Scientist: The target is TusB, a sulfurtransferase complex subunit from Gammaproteobacteria: MQLHILNSSASLSRCQSSISDTDSIILIEDAVVLSTSILQKVSASIAVFALNDDLARRGINPPDRIKALSFSEFVDLCADHTQCLSW

The starting binder is a nanobody: QVQLQESGGGLVQPGGSLRLSCAASGFTIRSYWMSWVRQAPGEGREWVSSIMGRIGTTYYADSVKGRFTIARDNVKNTLYLLMDSLKSDDTAVYYCARGKGLIAGIDSWGQGTQVTVSS

How does it sit?

Colleague: All the structures and binding effects we discuss are computed, not measured. Numbering runs sequentially along each chain, without an antibody scheme. The binder's CDR2 covers target F49, K67 and L69 and reaches an acidic helix, where binder R54 forms a salt bridge with target D80. In CDR1, W33 rests on target A47, while CDR3 lies against target D21, T22, S45 and A47.

Scientist: The first round makes G53R and G105Q in the binder. These glycines graze target D80 and T22, respectively. What happens?

Colleague: Predicted affinity is lower. R53 forms a salt bridge with target D80 and Q105 meets target T22, but binder R54 loses its backbone hydrogen bond and I55 loses its original packing. The new contacts may disturb better ones.

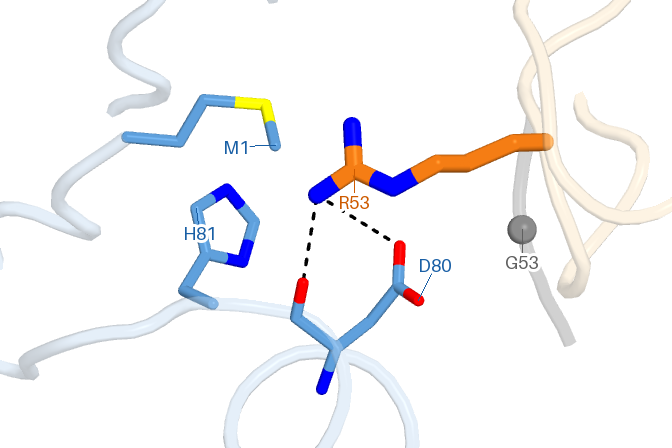
G53R beside target M1, D80 and H81, with the old side chain gray, the new one orange and target residues blue. Throughout, dashed lines are the polar contacts of just the one model drawn; the description keeps to bonds found in a majority of the models.

Scientist: What about I55K with L102E? I55 lies against target L69 and E73, and L102 against target S45 and A47.

Colleague: The pair is predicted to bind far more weakly, and no reliable pose emerges. Putting charges at two hydrophobic contacts may be costly, though neither replacement can be singled out.

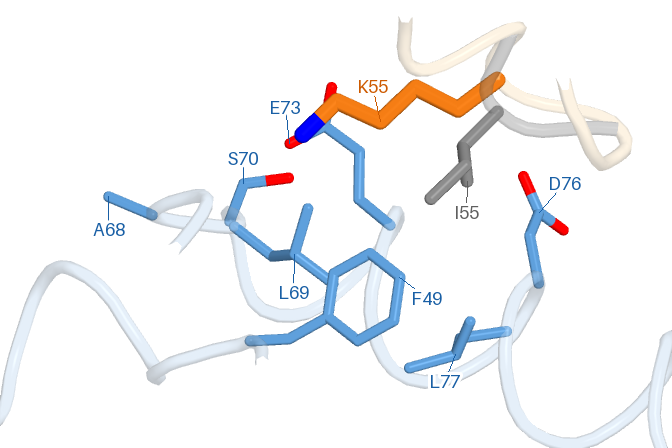
I55K overlaid on the earlier pose, near target L69, E73 and D76.

Scientist: And I55T with K100G, whose lysine rests on target T22?

Colleague: Predicted affinity is much lower, and the binder's placement is uncertain. Both replacements remove packing surface, and glycine may also loosen CDR3.

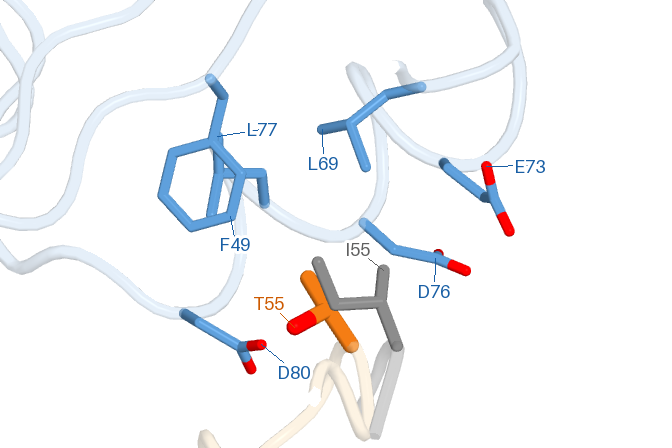
I55T overlaid on the earlier pose, near target L69 and E73.

Scientist: Next come M52H and K100N. The methionine touches target L77, and the lysine target T22.

Colleague: Together they are predicted to be very harmful. There is no dependable pose to inspect, but shorter polar groups may substitute poorly for these long, flexible side chains.

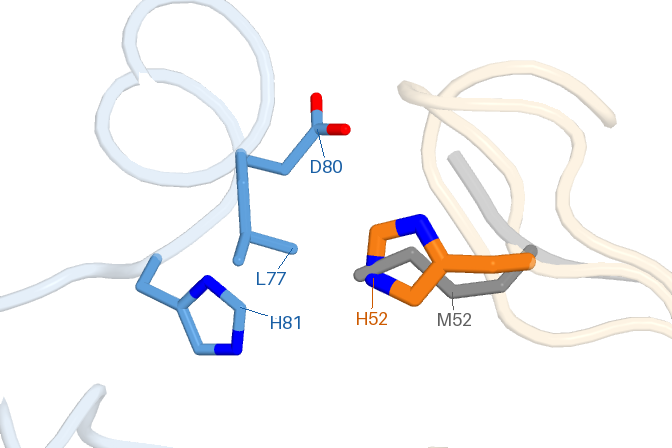
M52H overlaid on the earlier pose, near target L77, D80 and H81.

Scientist: How do Y59R and G101L fare? Y59 lies against target R65 and K67, while G101 skims target T22.

Colleague: This variant is predicted to bind much more weakly, again without a clear pose. Arginine could be repelled by those basic neighbours, or leucine could strain CDR3.

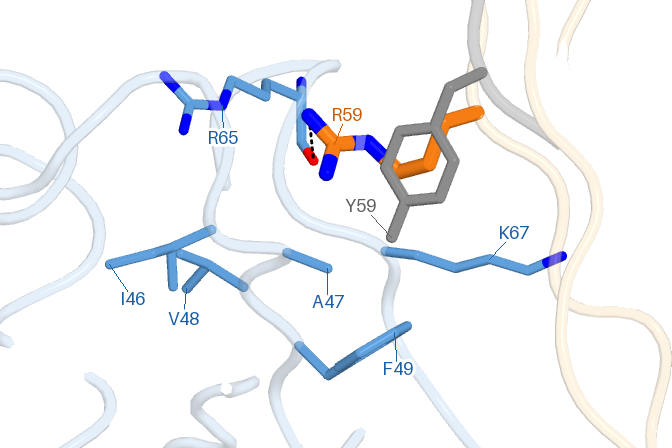
Y59R among target F49, R65 and K67.

Scientist: Then T58D with K100R? The T58 backbone hydrogen-bonds to target K67, and K100 contacts target T22.

Colleague: They are predicted to be harmless but bring no clear gain, so the starting design remains the parent sequence. Both contacts persist, although binder M52 leaves target L77. A backbone bond plausibly tolerates a new side chain, and arginine resembles lysine.

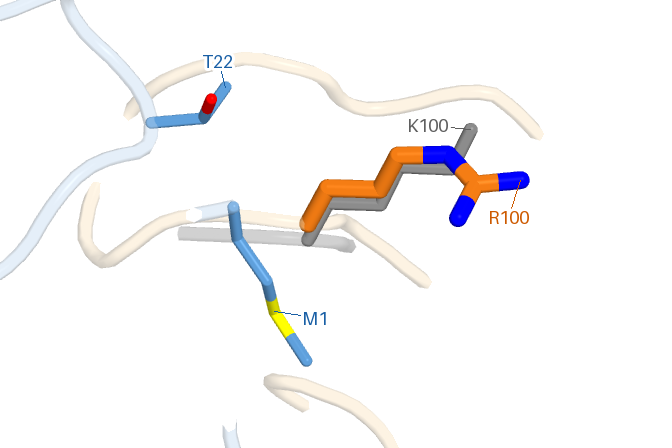
K100R beside target M1 and T22.

Scientist: This round pairs Y59W with K100M, changing the residues against target R65 and K67 and against target T22.

Colleague: Predicted affinity is higher, and this becomes the parent sequence. W59 covers target A47, F49 and K67 and hydrogen-bonds to the backbone of target R65, while M100 only brushes target M1 and T22. The broad indole, with its hydrogen-bond donor, seems suited to this patch, though either replacement could contribute.

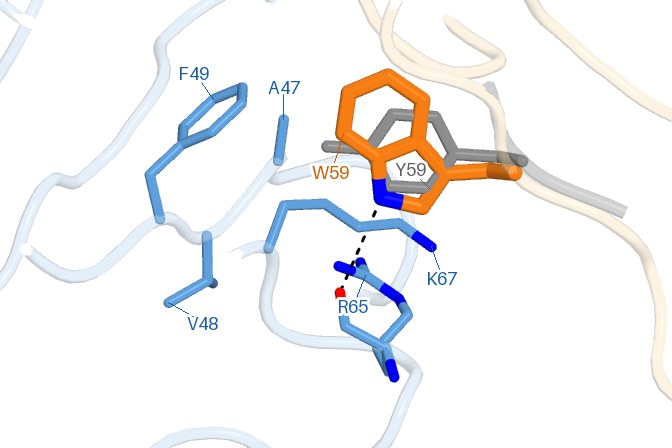
Y59W among target A47, F49, R65 and K67.

Scientist: What of W33K with T57I? W33 sits on target A47, and T57 on target F49 and K67.

Colleague: The variant is predicted to bind more tightly, and both replacements join the parent sequence. The pose shifts, and K33 hydrogen-bonds to the backbone of target T22, D23 and S45. I57 keeps threonine's partners, binder M52 gains target F49, and M100 takes over from binder I103 against target S45. Lysine's amino group probably suits the clustered carbonyls, and isoleucine the aromatic ring, but their effects are not separated.

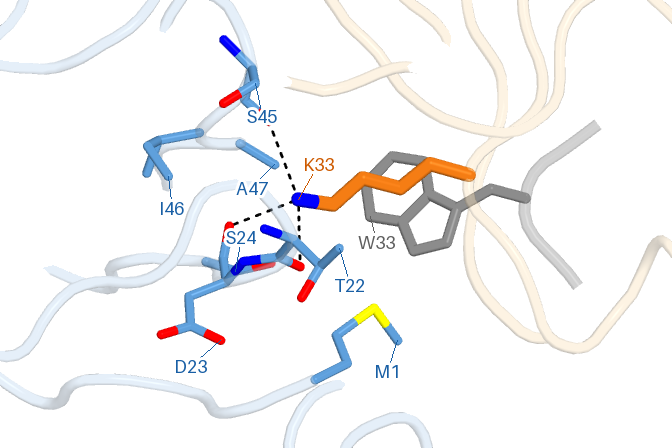
W33K near target T22, D23, S45 and A47.

Scientist: Now K33T and A104H. K33 holds those backbone bonds, and A104 grazes target D21.

Colleague: Predicted affinity is far lower, with no trustworthy pose. Threonine is probably too short to reach the carbonyls, and histidine may crowd CDR3.

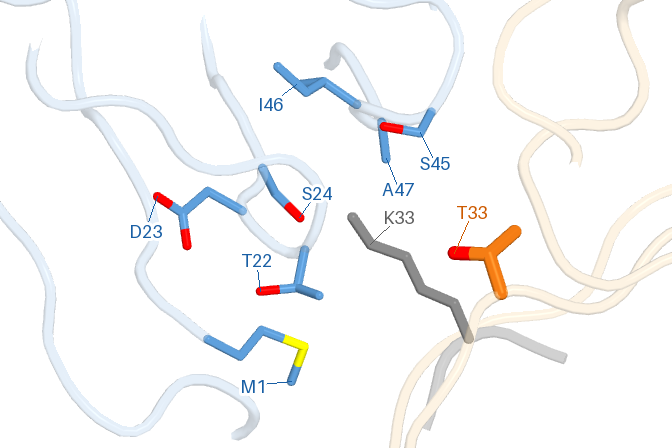
K33T near target T22, D23 and S45.

Scientist: What does A104T do alone, at that light contact with target D21?

Colleague: It is predicted to be very harmful. T104 gains hydrogen bonds to target S45, but binder K33 and M100 both lose their hold on that serine. A larger residue here seems to displace more valuable contacts.

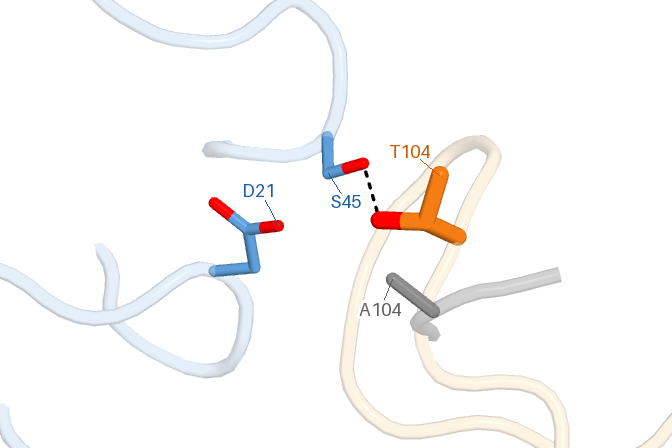
A104T near target D21 and S45, with the old binder overlaid on the new pose.

Scientist: And G53L alone, where the glycine just reaches target D80?

Colleague: The binder is predicted to bind far more weakly. Leucine settles against target M1 and D80, while binder I55 loses target E73. Arginine here accompanied the same loss, suggesting that CDR2 needs glycine's small size or backbone freedom.

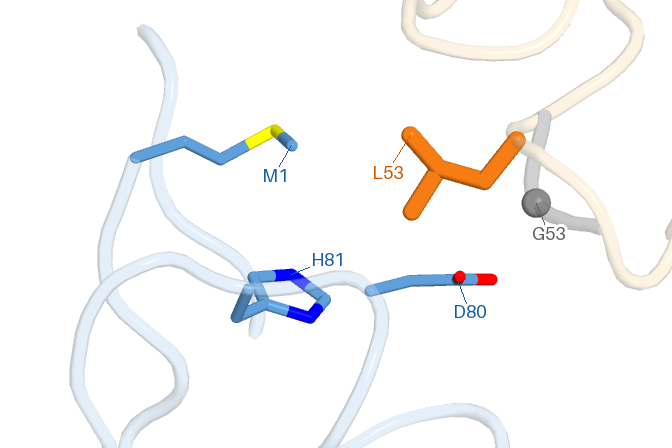
G53L beside target M1, D80 and H81.

Scientist: Binder M100 now leans on target S45. How does M100H compare?

Colleague: Predicted affinity is much lower. H100 contacts target T22 and binder L102 pairs with the backbone of target S45, but K33 loses its hydrogen bonds to the target backbone. Methionine may support an arrangement that lets the lysine reach them.

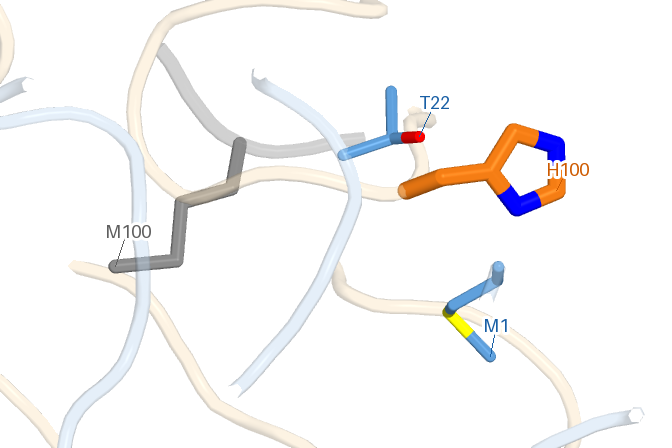
M100H near target M1 and T22, with the old binder overlaid on the new pose.

Scientist: Next is G105I, at a glycine lightly touching target D21 and S45.

Colleague: That replacement is predicted to be strongly harmful. Isoleucine packs against both, yet binder K33 loses its bonds to target D23 and S45, and M100 leaves that serine. The added bulk probably interferes with the lysine's site.

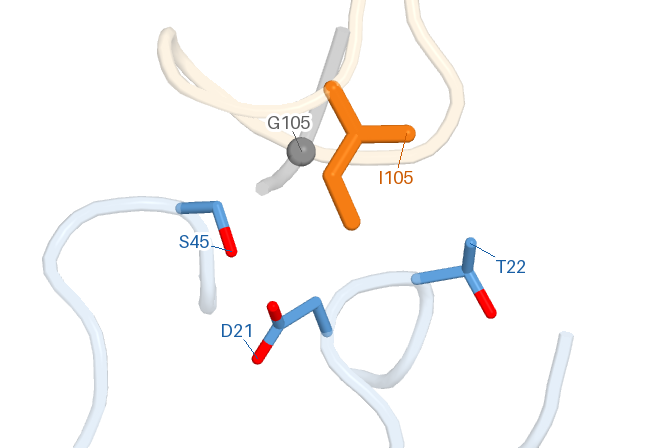
G105I beside target D21, T22 and S45.

Scientist: What about I55R? The isoleucine currently lies against target E73 and D76.

Colleague: It is predicted to be helpful and enters the parent sequence. R55 keeps both contacts and adds a salt bridge to target D76, while binder M100 gains target A47. Arginine seems to offer both packing and charge to the acidic helix. The earlier lysine came with L102E in a different parent sequence, so it never tested positive charge alone.

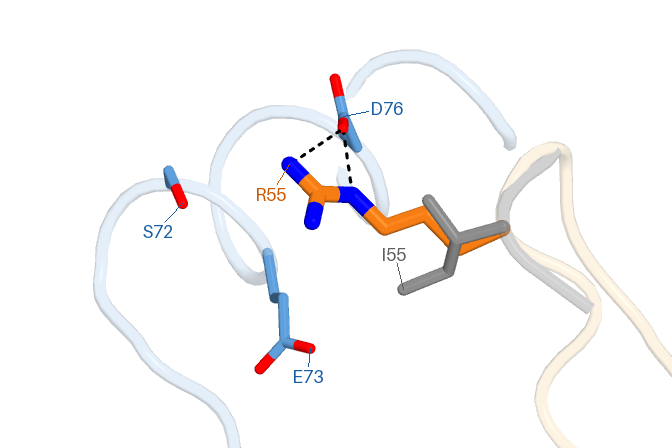
I55R beside target S72, E73 and D76.

Scientist: Then R55A with M100S? R55 bridges to target D76, and M100 touches target S45 and A47.

Colleague: Predicted affinity is far lower. A55 only skims the helix, S100 meets target T22, and binder K33 loses its bonds to target T22 and D23. Shortening both side chains probably weakens both regions, despite some new contacts elsewhere.

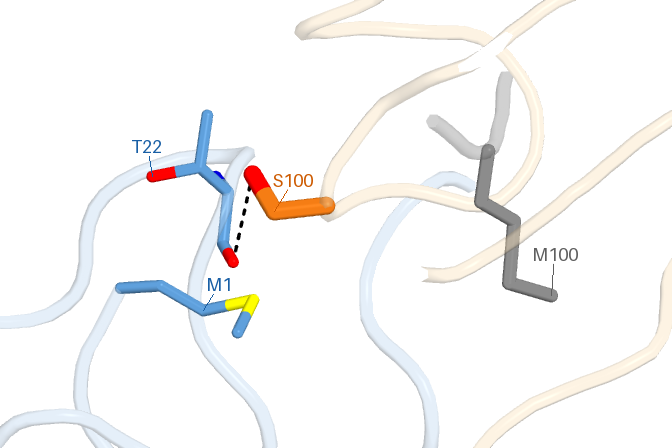
M100S near target M1 and T22, with the old binder overlaid on the new pose.

Scientist: How about M100K with G105K? The methionine has those same partners, and the glycine brushes target D21 and S45.

Colleague: This pair is predicted to bind much more weakly. K100 rests on target T22, K105 finds no stable partner, and binder K33 loses contact with target M1 and its bond to target D23. Extra lysines may unsettle the one already placed.

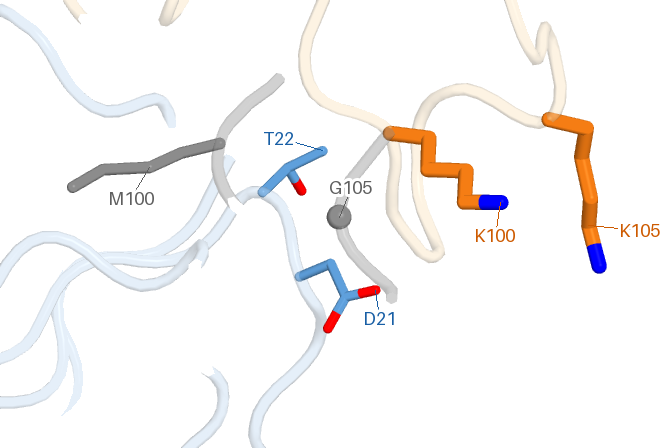
M100K and G105K near target D21 and T22, with the old binder overlaid on the new pose.

Scientist: This round combines R55H and W59E. R55 pairs with target D76, and W59 spans target A47, F49, R65 and K67.

Colleague: The combination is predicted to be very harmful, and its pose is unresolved. Mostly neutral histidine would probably give up the salt bridge, and glutamate the aromatic packing.

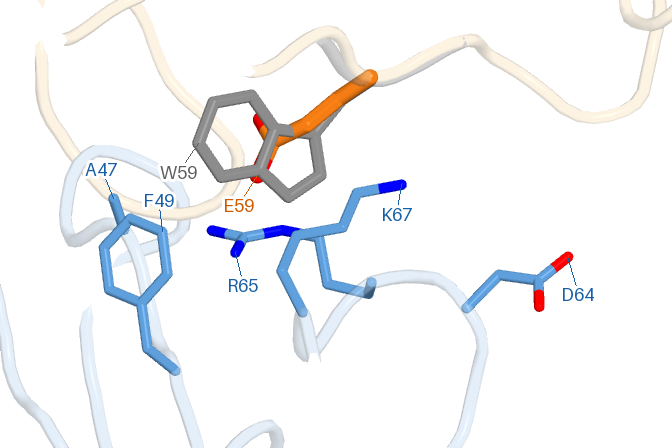
W59E overlaid on the earlier pose, near target A47, F49, R65 and K67.

Scientist: And G105R alone, at the glycine beside target D21 and S45?

Colleague: Predicted affinity is lower, even though arginine forms a salt bridge with target D21. The contacts don't explain this; perhaps the loop needs glycine's flexibility.

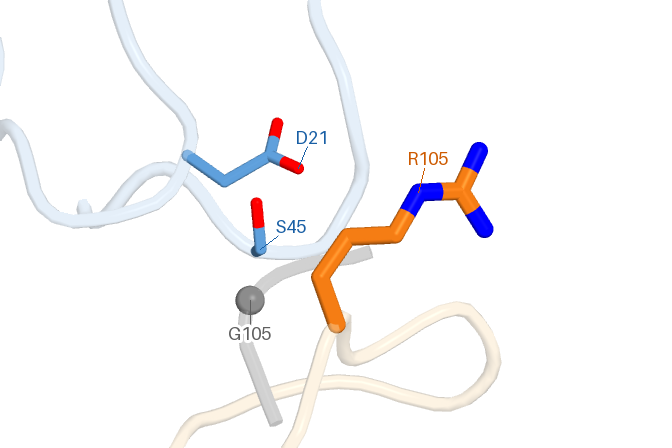
G105R beside target D21 and S45.

Scientist: What happens with M100K and I103R? M100 lies on target S45 and A47, while I103 has no lasting target contact.

Colleague: The variant is predicted to bind far more weakly. The pose moves, K100 only grazes target M1 and T22, and R103 remains unengaged. Binder K33 trades its bonds to the backbone of target T22 and D23 for one to target D21, apparently a poor exchange.

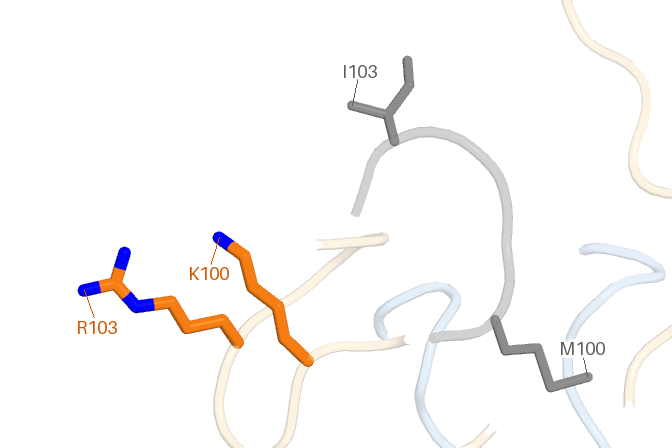
M100K and I103R, with the old binder overlaid on the new pose.

Scientist: Which design comes out best overall?

Colleague: The one carrying W33K, I55R, T57I, Y59W and K100M, with a confidently modelled interface and much higher predicted affinity than the start: QVQLQESGGGLVQPGGSLRLSCAASGFTIRSYKMSWVRQAPGEGREWVSSIMGRRGITWYADSVKGRFTIARDNVKNTLYLLMDSLKSDDTAVYYCARGMGLIAGIDSWGQGTQVTVSS

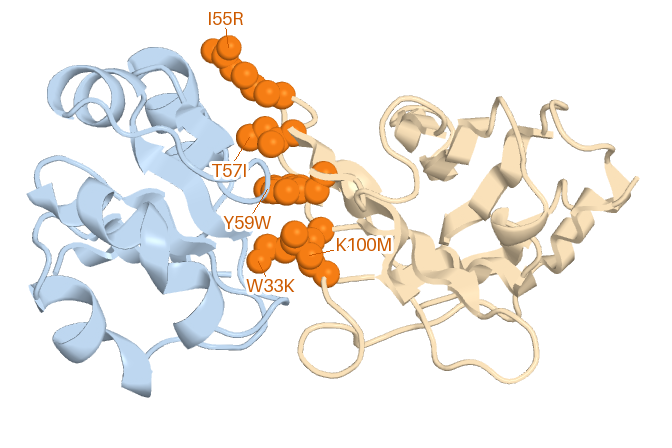
The final complex, with the target pale blue, the binder pale orange and side chains that differ from the start as orange spheres.

Scientist: So what does this target want from a binder?

Colleague: The predictions favor matching three surfaces. The acidic helix takes binder arginines at 54 and 55, paired with target D80 and D76. The patch around target F49 takes hydrophobic side chains, here binder M52, I57 and W59. Beside it, the binder's T58 backbone bonds to target K67, and framework K65 pairs with target D64. The backbone of target T22, D23 and S45 takes a lysine at binder position 33, with methionine at 100 packing nearby.

They also favor keeping binder G53, A104 and G105 small, and avoiding short or charged residues at 59. Above all, they disfavor new contacts that come at the expense of K33's hydrogen bonds.